The target is the bacterial chemotaxis protein CheW: MSNALVPMNANEARAGDHGELIQLVSFNLDNEEYGVDVLKVREIIRMPSITRVPNTPHYVEGVINLRGKVIPIINMRRRFGLVEVEYDKQTRIMVMDVEGELMGFIVDAVSEVIRISSSEIQPSPAVVTSGIDQECIAGVINQAERLLVLLDLQKMFSQDERQLFSTM

The starting design is an 88-residue minibinder: QSFFFSDSRDSRRLFIRQIRTFENQAEILRRFFGDDADEYIEYFFRSSGFLYYLIENSDDEDLDDLFNLFLRLQKEFYREYLRRRRRQ

Modelled complex:
Amino acid sequence: MSNALVPMNANEARAGDHGELIQLVSFNLDNEEYGVDVLKVREIIRMPSITRVPNTPHYVEGVINLRGKVIPIINMRRRFGLVEVEYDKQTRIMVMDVEGELMGFIVDAVSEVIRISSSEIQPSPAVVTSGIDQECIAGVINQAERLLVLLDLQKMFSQDERQLFSTM
Amino acid sequence: QSFFFSDSRDSRRLFIRQIRTFENQAEILRRFFGDDADEYIEYFFRSSGFLYYLIENSDDEDLDDLFNLFLRLQKEFYREYLRRRRRQ
């Protein structure tokens, strides 16, 4: 774990740094770290009892009732085609706002809030792993010896999938 | 590999470090936004002191709730940053 968040340098910002402050919540799947826009994260919860729903895509774990709202729970390892592991003490659900709909995402661990300049976001090079859809990768950030893959959750699901989730 | 939530003692130490890092960035944010940011920065520092107290006096089971509180504070700060940035 890096001891430092990469702060915006005030002198660089005043001297014409054209970047903007970007805040992300980072999380882990397997040995890789991912980030999502902090504003899309509603809350982080421990694994509750999840109600299975028949005839859903393989990556749908089921639904939960979160304070009166029924929300779908996505198994991110299955969505990305990664080898499944048993849930442990670090396993969390990130409750996210995806185009106005709440969805939960099972991840291996939630790491931290990371602050970067938008100028540090690089195009995704050949960041291709099994099952990861290139369309949802918004870029990569190399921060303090960490490589973080920035995700755009709006691009993760097809129209059909979004329609399915809205009826759940 | 992440240290948040991996072991309660490690997670507590890393969580506190996360808050301290944000507090240390307040001077940089003031240089960026001048007096427009002062009220929000003061609010965050006051809230962070309360959060420190809660973290130091909370059981491991409460750390998720404290992280969610921290997350909410970060989102409020970020929204204010974005609002002010768009006006400049």

The site on CheW combines nonpolar side chains, including Leu21, Val38, Leu39, Val41, Ile44 and Val113, with charged ones such as Arg46, Arg92, Glu112 and Arg115. The binder lays its third helix along this surface, while its first helix and N-terminal loop meet the strand around CheW Glu112. Nothing here has been measured, as both the structures and the effects of mutations are computed. From here on, target residues are labelled CheW, and all others belong to the binder. The starting design is the current lead until a mutant outperforms it.

In this binder, p.Phe4Lys is predicted to leave binding about the same. Phe4, in the N-terminal loop, rests against CheW Ser111. Lysine finds no lasting partner and the binder shifts, suggesting that the ring's contact is worth little here. The mutation is not kept.

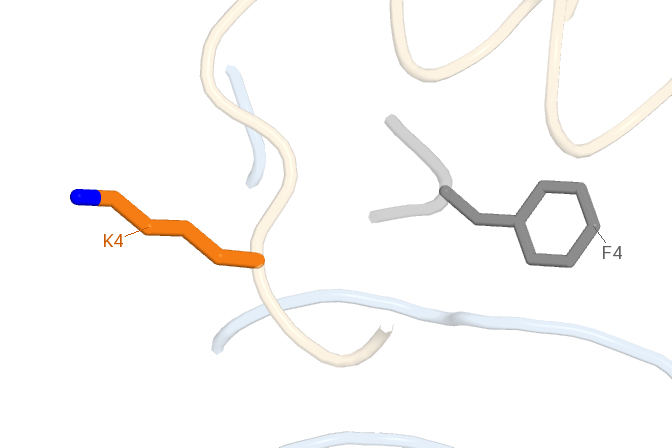
Close-up of p.Phe4Lys with the old binder laid onto the new pose, the old side chain gray and the new one orange; CheW residues, blue in close-ups, are too distant to be drawn. The close-ups each come from a single predicted structure, whose polar contacts are dashed; the description keeps to bonds found in a majority of the models.

If p.Phe4Lys, p.Gln25Thr and p.Tyr81Leu are introduced, the predicted verdict for binding is impairment. In the current lead, Gln25 on the first helix hydrogen-bonds to CheW Arg115, and Tyr81 on the third to the backbone of CheW Leu21. The mutant cannot be placed reliably, so its contacts are unknown. Since Lys4 alone is tolerated, suspicion falls on the shorter threonine and on leucine, which lacks a hydroxyl.

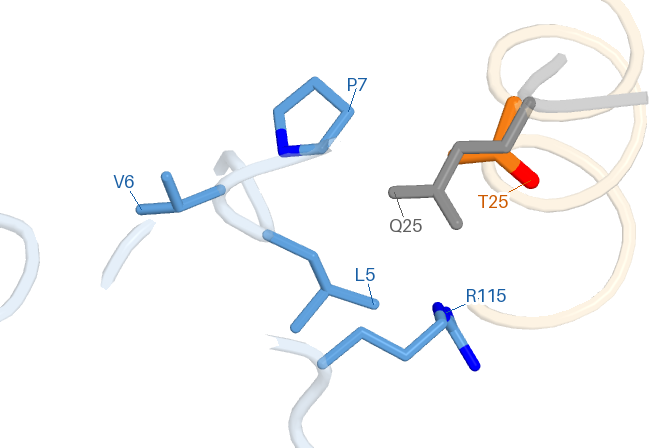
Close-up of p.Gln25Thr, laid onto the earlier pose, with CheW Leu5, Val6, Pro7 and Arg115.

Relative to the current lead, p.Tyr78Trp is expected to be detrimental to binding. Tyr78, on the third helix, nestles among CheW Leu21, Ile22, Gln23, Val38 and Leu39 and hydrogen-bonds to the CheW Leu21 backbone. Tryptophan loses that bond and the CheW Val38 contact. The binder moves, and despite some gains elsewhere, Tyr81 loses its backbone bond too. The larger ring probably cannot reproduce tyrosine's fit.

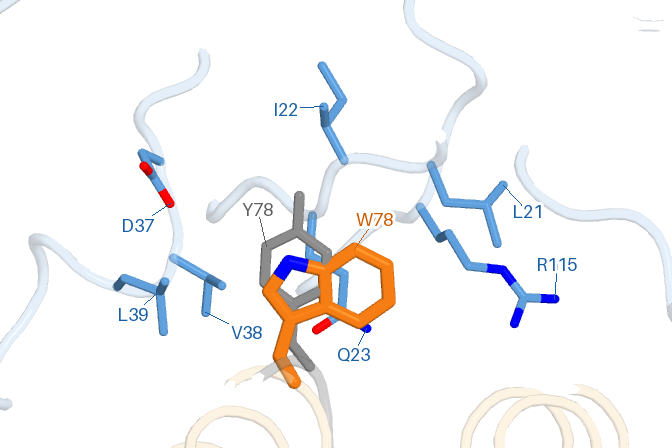
Close-up of p.Tyr78Trp with CheW Leu21, Ile22, Gln23, Val38 and Leu39.

In the presence of p.Ser2His, modelled binding appears essentially unaffected. Ser2 touches CheW Ser111, whereas histidine makes no stable contact in the shifted complex. This loop contact also seems dispensable, and the starting design remains the current lead.

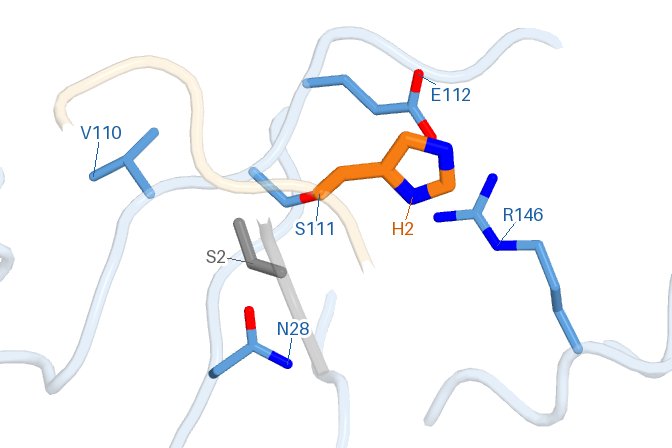
Close-up of p.Ser2His with CheW Val110, Ser111 and Glu112.

In this binder, p.Gln74Val boosts predicted binding. Gln74, on the third helix, touches CheW Val113 and hydrogen-bonds to CheW Arg115. Valine instead meets CheW Val38 as the binder resettles, and Arg85 trades a bond to the CheW Gly19 backbone for a salt bridge with CheW Glu20. A nonpolar side chain plausibly suits the neighbouring target valines better than an amide. This mutant becomes the current lead.

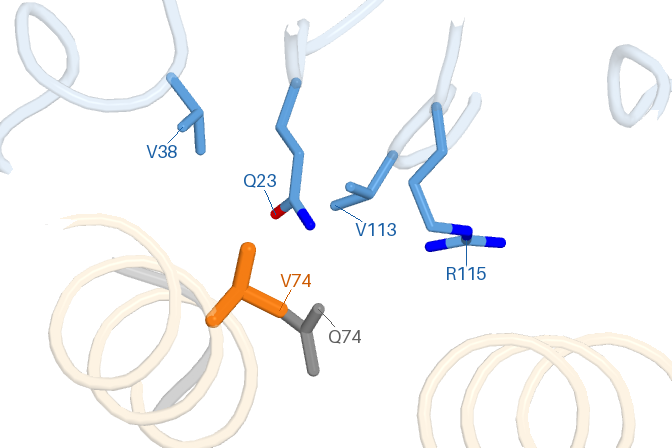
Close-up of p.Gln74Val with CheW Gln23, Val38, Val113 and Arg115.

If p.Phe5Gly, p.Gln25Thr and p.Phe67Lys are introduced, the computed verdict is severe impairment. Beforehand, Phe5 has no stable partner, Gln25 leans on CheW Arg115, and Phe67 on the third helix covers CheW Ile44. No trustworthy complex emerges for the mutant. Placing a charge against isoleucine could be costly, but Thr25 also appears in the earlier mutant that could not be placed, so blame remains unassigned.

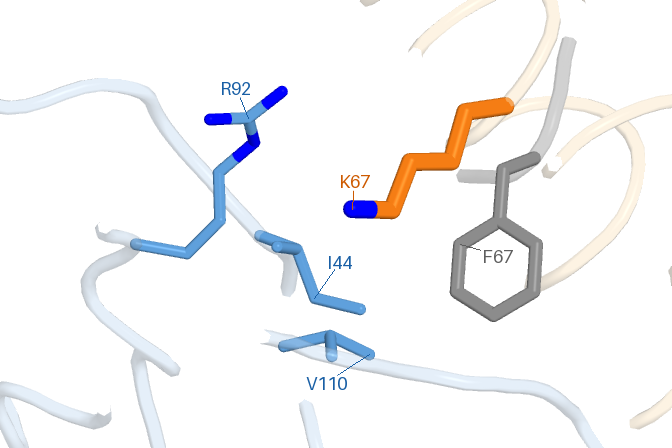
Close-up of p.Phe67Lys with CheW Ile44, Arg92 and Val110.

Together, p.Phe4Arg, p.Gln18Val and p.Phe70Ile are predicted to be highly detrimental relative to the current lead. Phe4 touches CheW Ser111, Gln18 on the first helix hydrogen-bonds to CheW Glu112 and the CheW Val113 backbone, and Phe70 on the third lies against that same valine. The binder shifts, and none of the replacements holds a contact. Losing the amide's bonds and the reach of Phe70 may both matter.

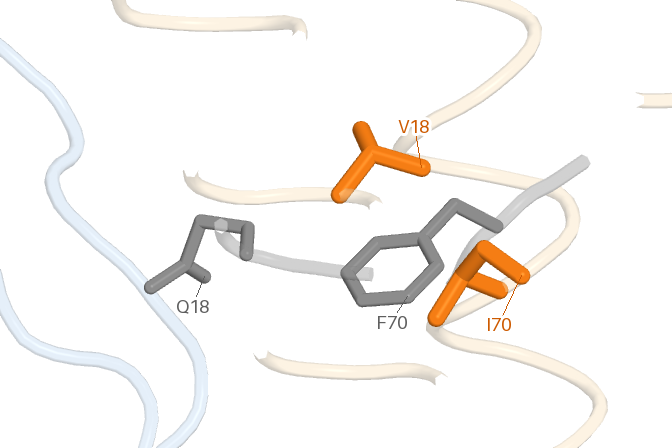
Close-up of p.Gln18Val and p.Phe70Ile with the old binder laid onto the new pose and no CheW residue near enough to draw.

In the presence of p.Phe77Leu and p.Tyr78Ile, modelled binding appears diminished. Phe77 only grazes CheW Leu21 and Gln23, and leucine loses even that. Ile78 retains CheW Gln23 and Leu39 but gives up tyrosine's other contacts, including the backbone bond, while Tyr81 lets go of CheW Leu21. Position 78 is the likelier cause, given the tryptophan result.

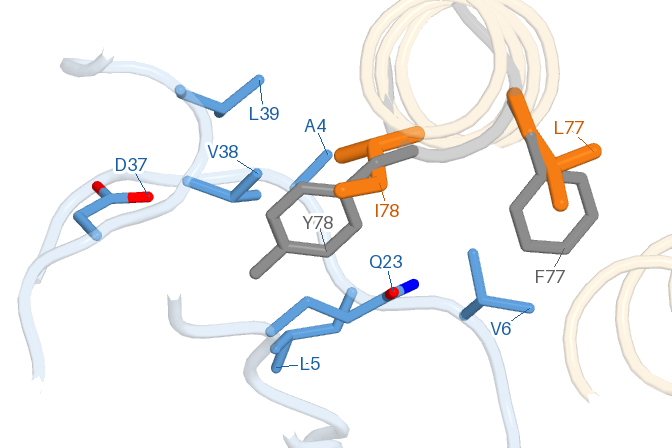
Close-up of p.Tyr78Ile and p.Phe77Leu with CheW Gln23, Asp37, Val38 and Leu39.

In this binder, p.Asn24Gln, p.Ile28Asp and p.Leu29Tyr together boost predicted binding. None of these first-helix positions holds a steady contact before or after, so direct contacts do not explain the result. The gains lie in the loop, where Phe3 meets CheW Ala109 and Ser111, and the Phe4 backbone hydrogen-bonds to that of CheW Val110. All three mutations join Val74 in the current lead.

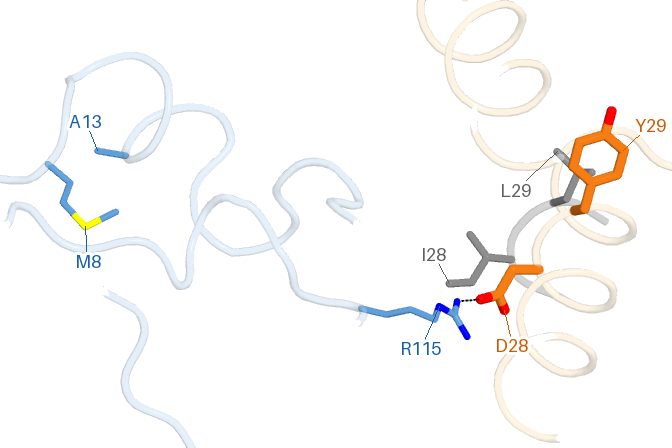
Close-up of p.Ile28Asp and p.Leu29Tyr with CheW Met8, Ala13 and Arg115.

If p.Val74Leu is introduced, the expected verdict for binding is little change. Valine by now only brushes CheW Gln23, Val38 and Val113. The longer leucine sits against both valines, but Phe70 loses CheW Val113, Phe67 loses CheW Val110, and Phe3 loses CheW Ser111. Gains and losses may cancel, and Val74 stays.

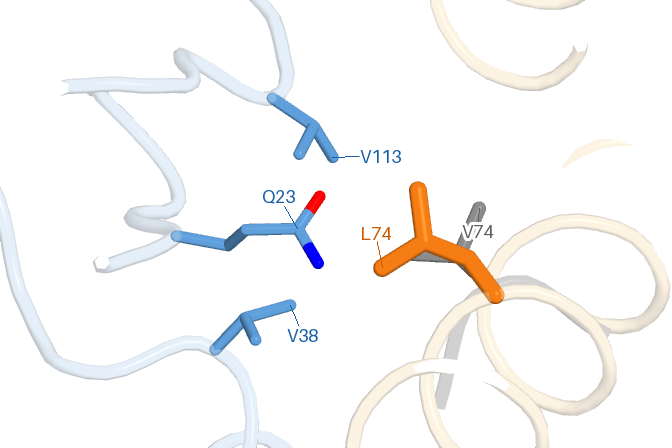
Close-up of p.Val74Leu with CheW Gln23, Val38 and Val113.

The combination of p.Leu71Trp, p.Arg79Val and p.Tyr81Phe is predicted to bind far worse than the current lead. The original third-helix residues contact CheW Val41, Leu39 and Leu21, respectively, while the mutant's placement is too uncertain to read. Tryptophan may crowd the interface, valine may fall short, and phenylalanine lacks a hydroxyl, but these effects cannot be separated.

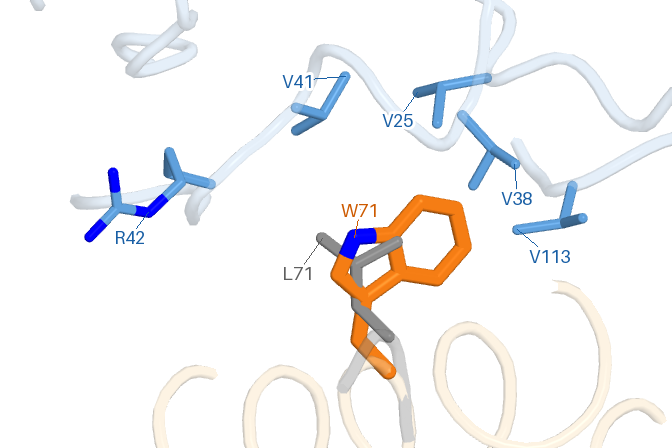
Close-up of p.Leu71Trp with CheW Val25, Val38, Val41, Arg42 and Val113.

In the presence of p.Phe5Trp, p.Phe70Thr and p.Lys75Arg, computed binding appears greatly diminished. Phe5 now touches CheW Ile44, Arg92 and Val110, of which tryptophan keeps only the arginine. Thr70 loses CheW Val113. On the third helix, Arg75 preserves lysine's contacts with CheW Val38 and Leu39 and its bond to the CheW Val41 backbone, adding CheW Arg42. The binder shifts and Phe4 loses its backbone pairing. Reduced nonpolar packing is one plausible cause.

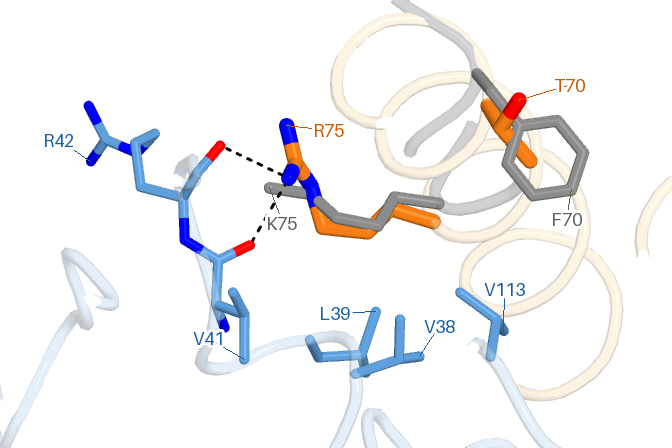
Close-up of p.Lys75Arg and p.Phe70Thr with CheW Val38, Leu39, Val41, Arg42 and Val113.

In this binder, p.Gln18Phe sharply reduces predicted binding. The ring still touches CheW Glu112 but cannot make glutamine's hydrogen bonds to that residue or to the CheW Val113 backbone. The loop's bond to CheW Val110 also disappears. Because this mutation comes alone, it is good evidence that the position suits a polar side chain better than a bulky aromatic one.

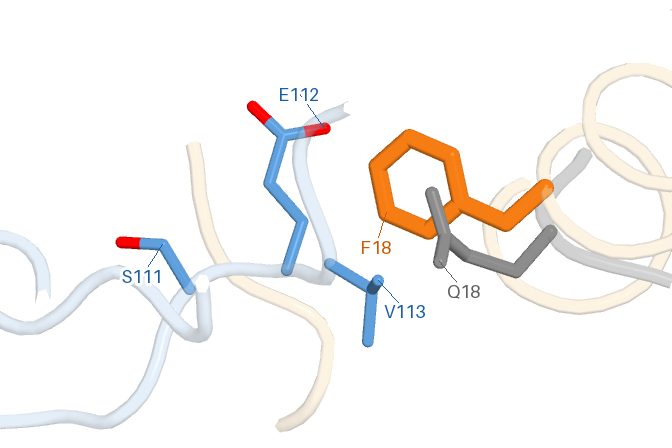
Close-up of p.Gln18Phe with CheW Ser111, Glu112 and Val113.

If p.Lys75Arg and p.Tyr81Arg are introduced, the predicted verdict is severe impairment. Arg75 keeps lysine's contacts and adds a bond to the CheW Arg42 backbone, but Arg81 scarcely reaches CheW Leu21, where tyrosine rested. The binder moves and several loop contacts break. Losing the ring may be responsible, although both mutants carrying Arg75 fare badly. An extra hydrogen bond does not guarantee a better design.

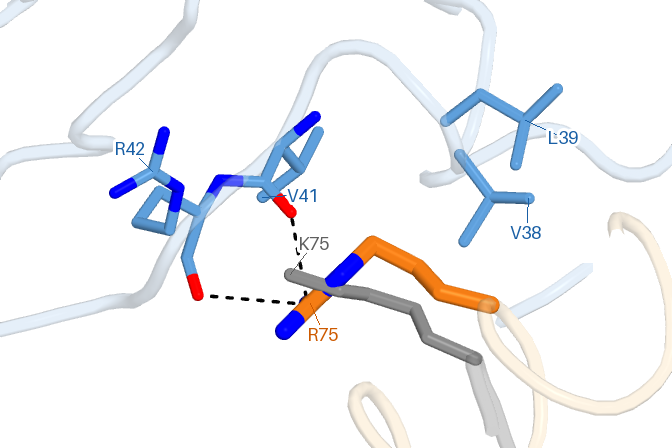
Close-up of p.Lys75Arg with CheW Val38, Leu39, Val41 and Arg42.

Relative to the current lead, p.Leu14Phe with p.Tyr52Lys is expected to benefit binding. Leu14, on the first helix, only skims CheW Ser111 and Glu112, whereas the broader phenylalanine lies against both. Position 52, on the second helix, has no stable target contact in either form. In the loop, Phe3 takes over the backbone pairing with CheW Val110 from Phe4, and the Gln1 backbone bonds to CheW Ser111. Phe14 is the more obvious explanation, though it is not tested alone. Both mutations are kept.

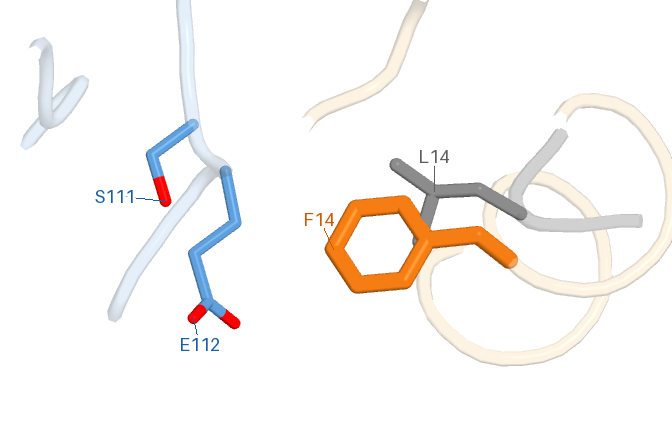
Close-up of p.Leu14Phe with CheW Ser111 and Glu112.

The best design overall carries p.Leu14Phe, p.Asn24Gln, p.Ile28Asp, p.Leu29Tyr, p.Tyr52Lys and p.Gln74Val. It is predicted to bind far better than the start, through a confidently modelled interface in which Asp28 now forms a salt bridge with CheW Arg115 and Tyr29 touches CheW Leu21.

Its sequence is: QSFFFSDSRDSRRFFIRQIRTFEQQAEDYRRFFGDDADEYIEYFFRSSGFLKYLIENSDDEDLDDLFNLFLRLVKEFYREYLRRRRRQ

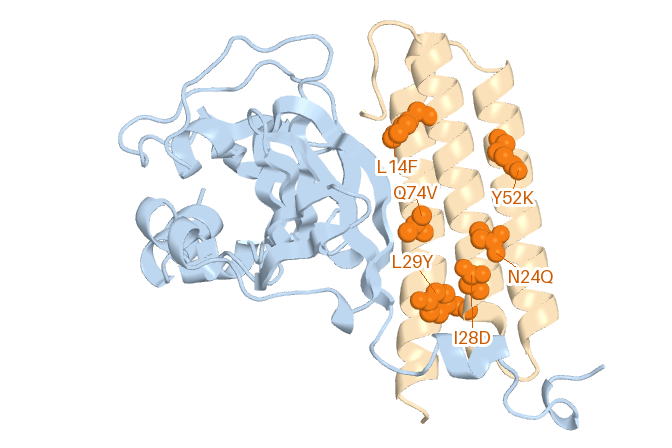
The whole final complex, with CheW pale blue, the binder pale orange, and side chains that differ from the start as orange spheres.

The predictions favor a third helix that offers CheW a nonpolar face: Phe67, Phe70, Leu71, and valine or leucine at position 74. Tyr78 and Tyr81 extend that face, combining ring packing with bonds to the CheW Leu21 backbone. Alongside them, Lys75 and the untested Asn68 bond to the target's backbone, and Asp64, also untested, pairs with CheW Arg46 and Arg92. Near CheW Glu112, the favored arrangement is a hydrogen-bonding glutamine at position 18, probably an aromatic ring at 14, and a loop whose backbone pairs with the strand.

The clearest things to avoid are phenylalanine at position 18 and tryptophan at 78. With less certainty, since the mutations come in groups, the predictions also discourage removing the rings at 67, 70 and 81, enlarging Leu71, shortening Gln25, or putting arginine at 75.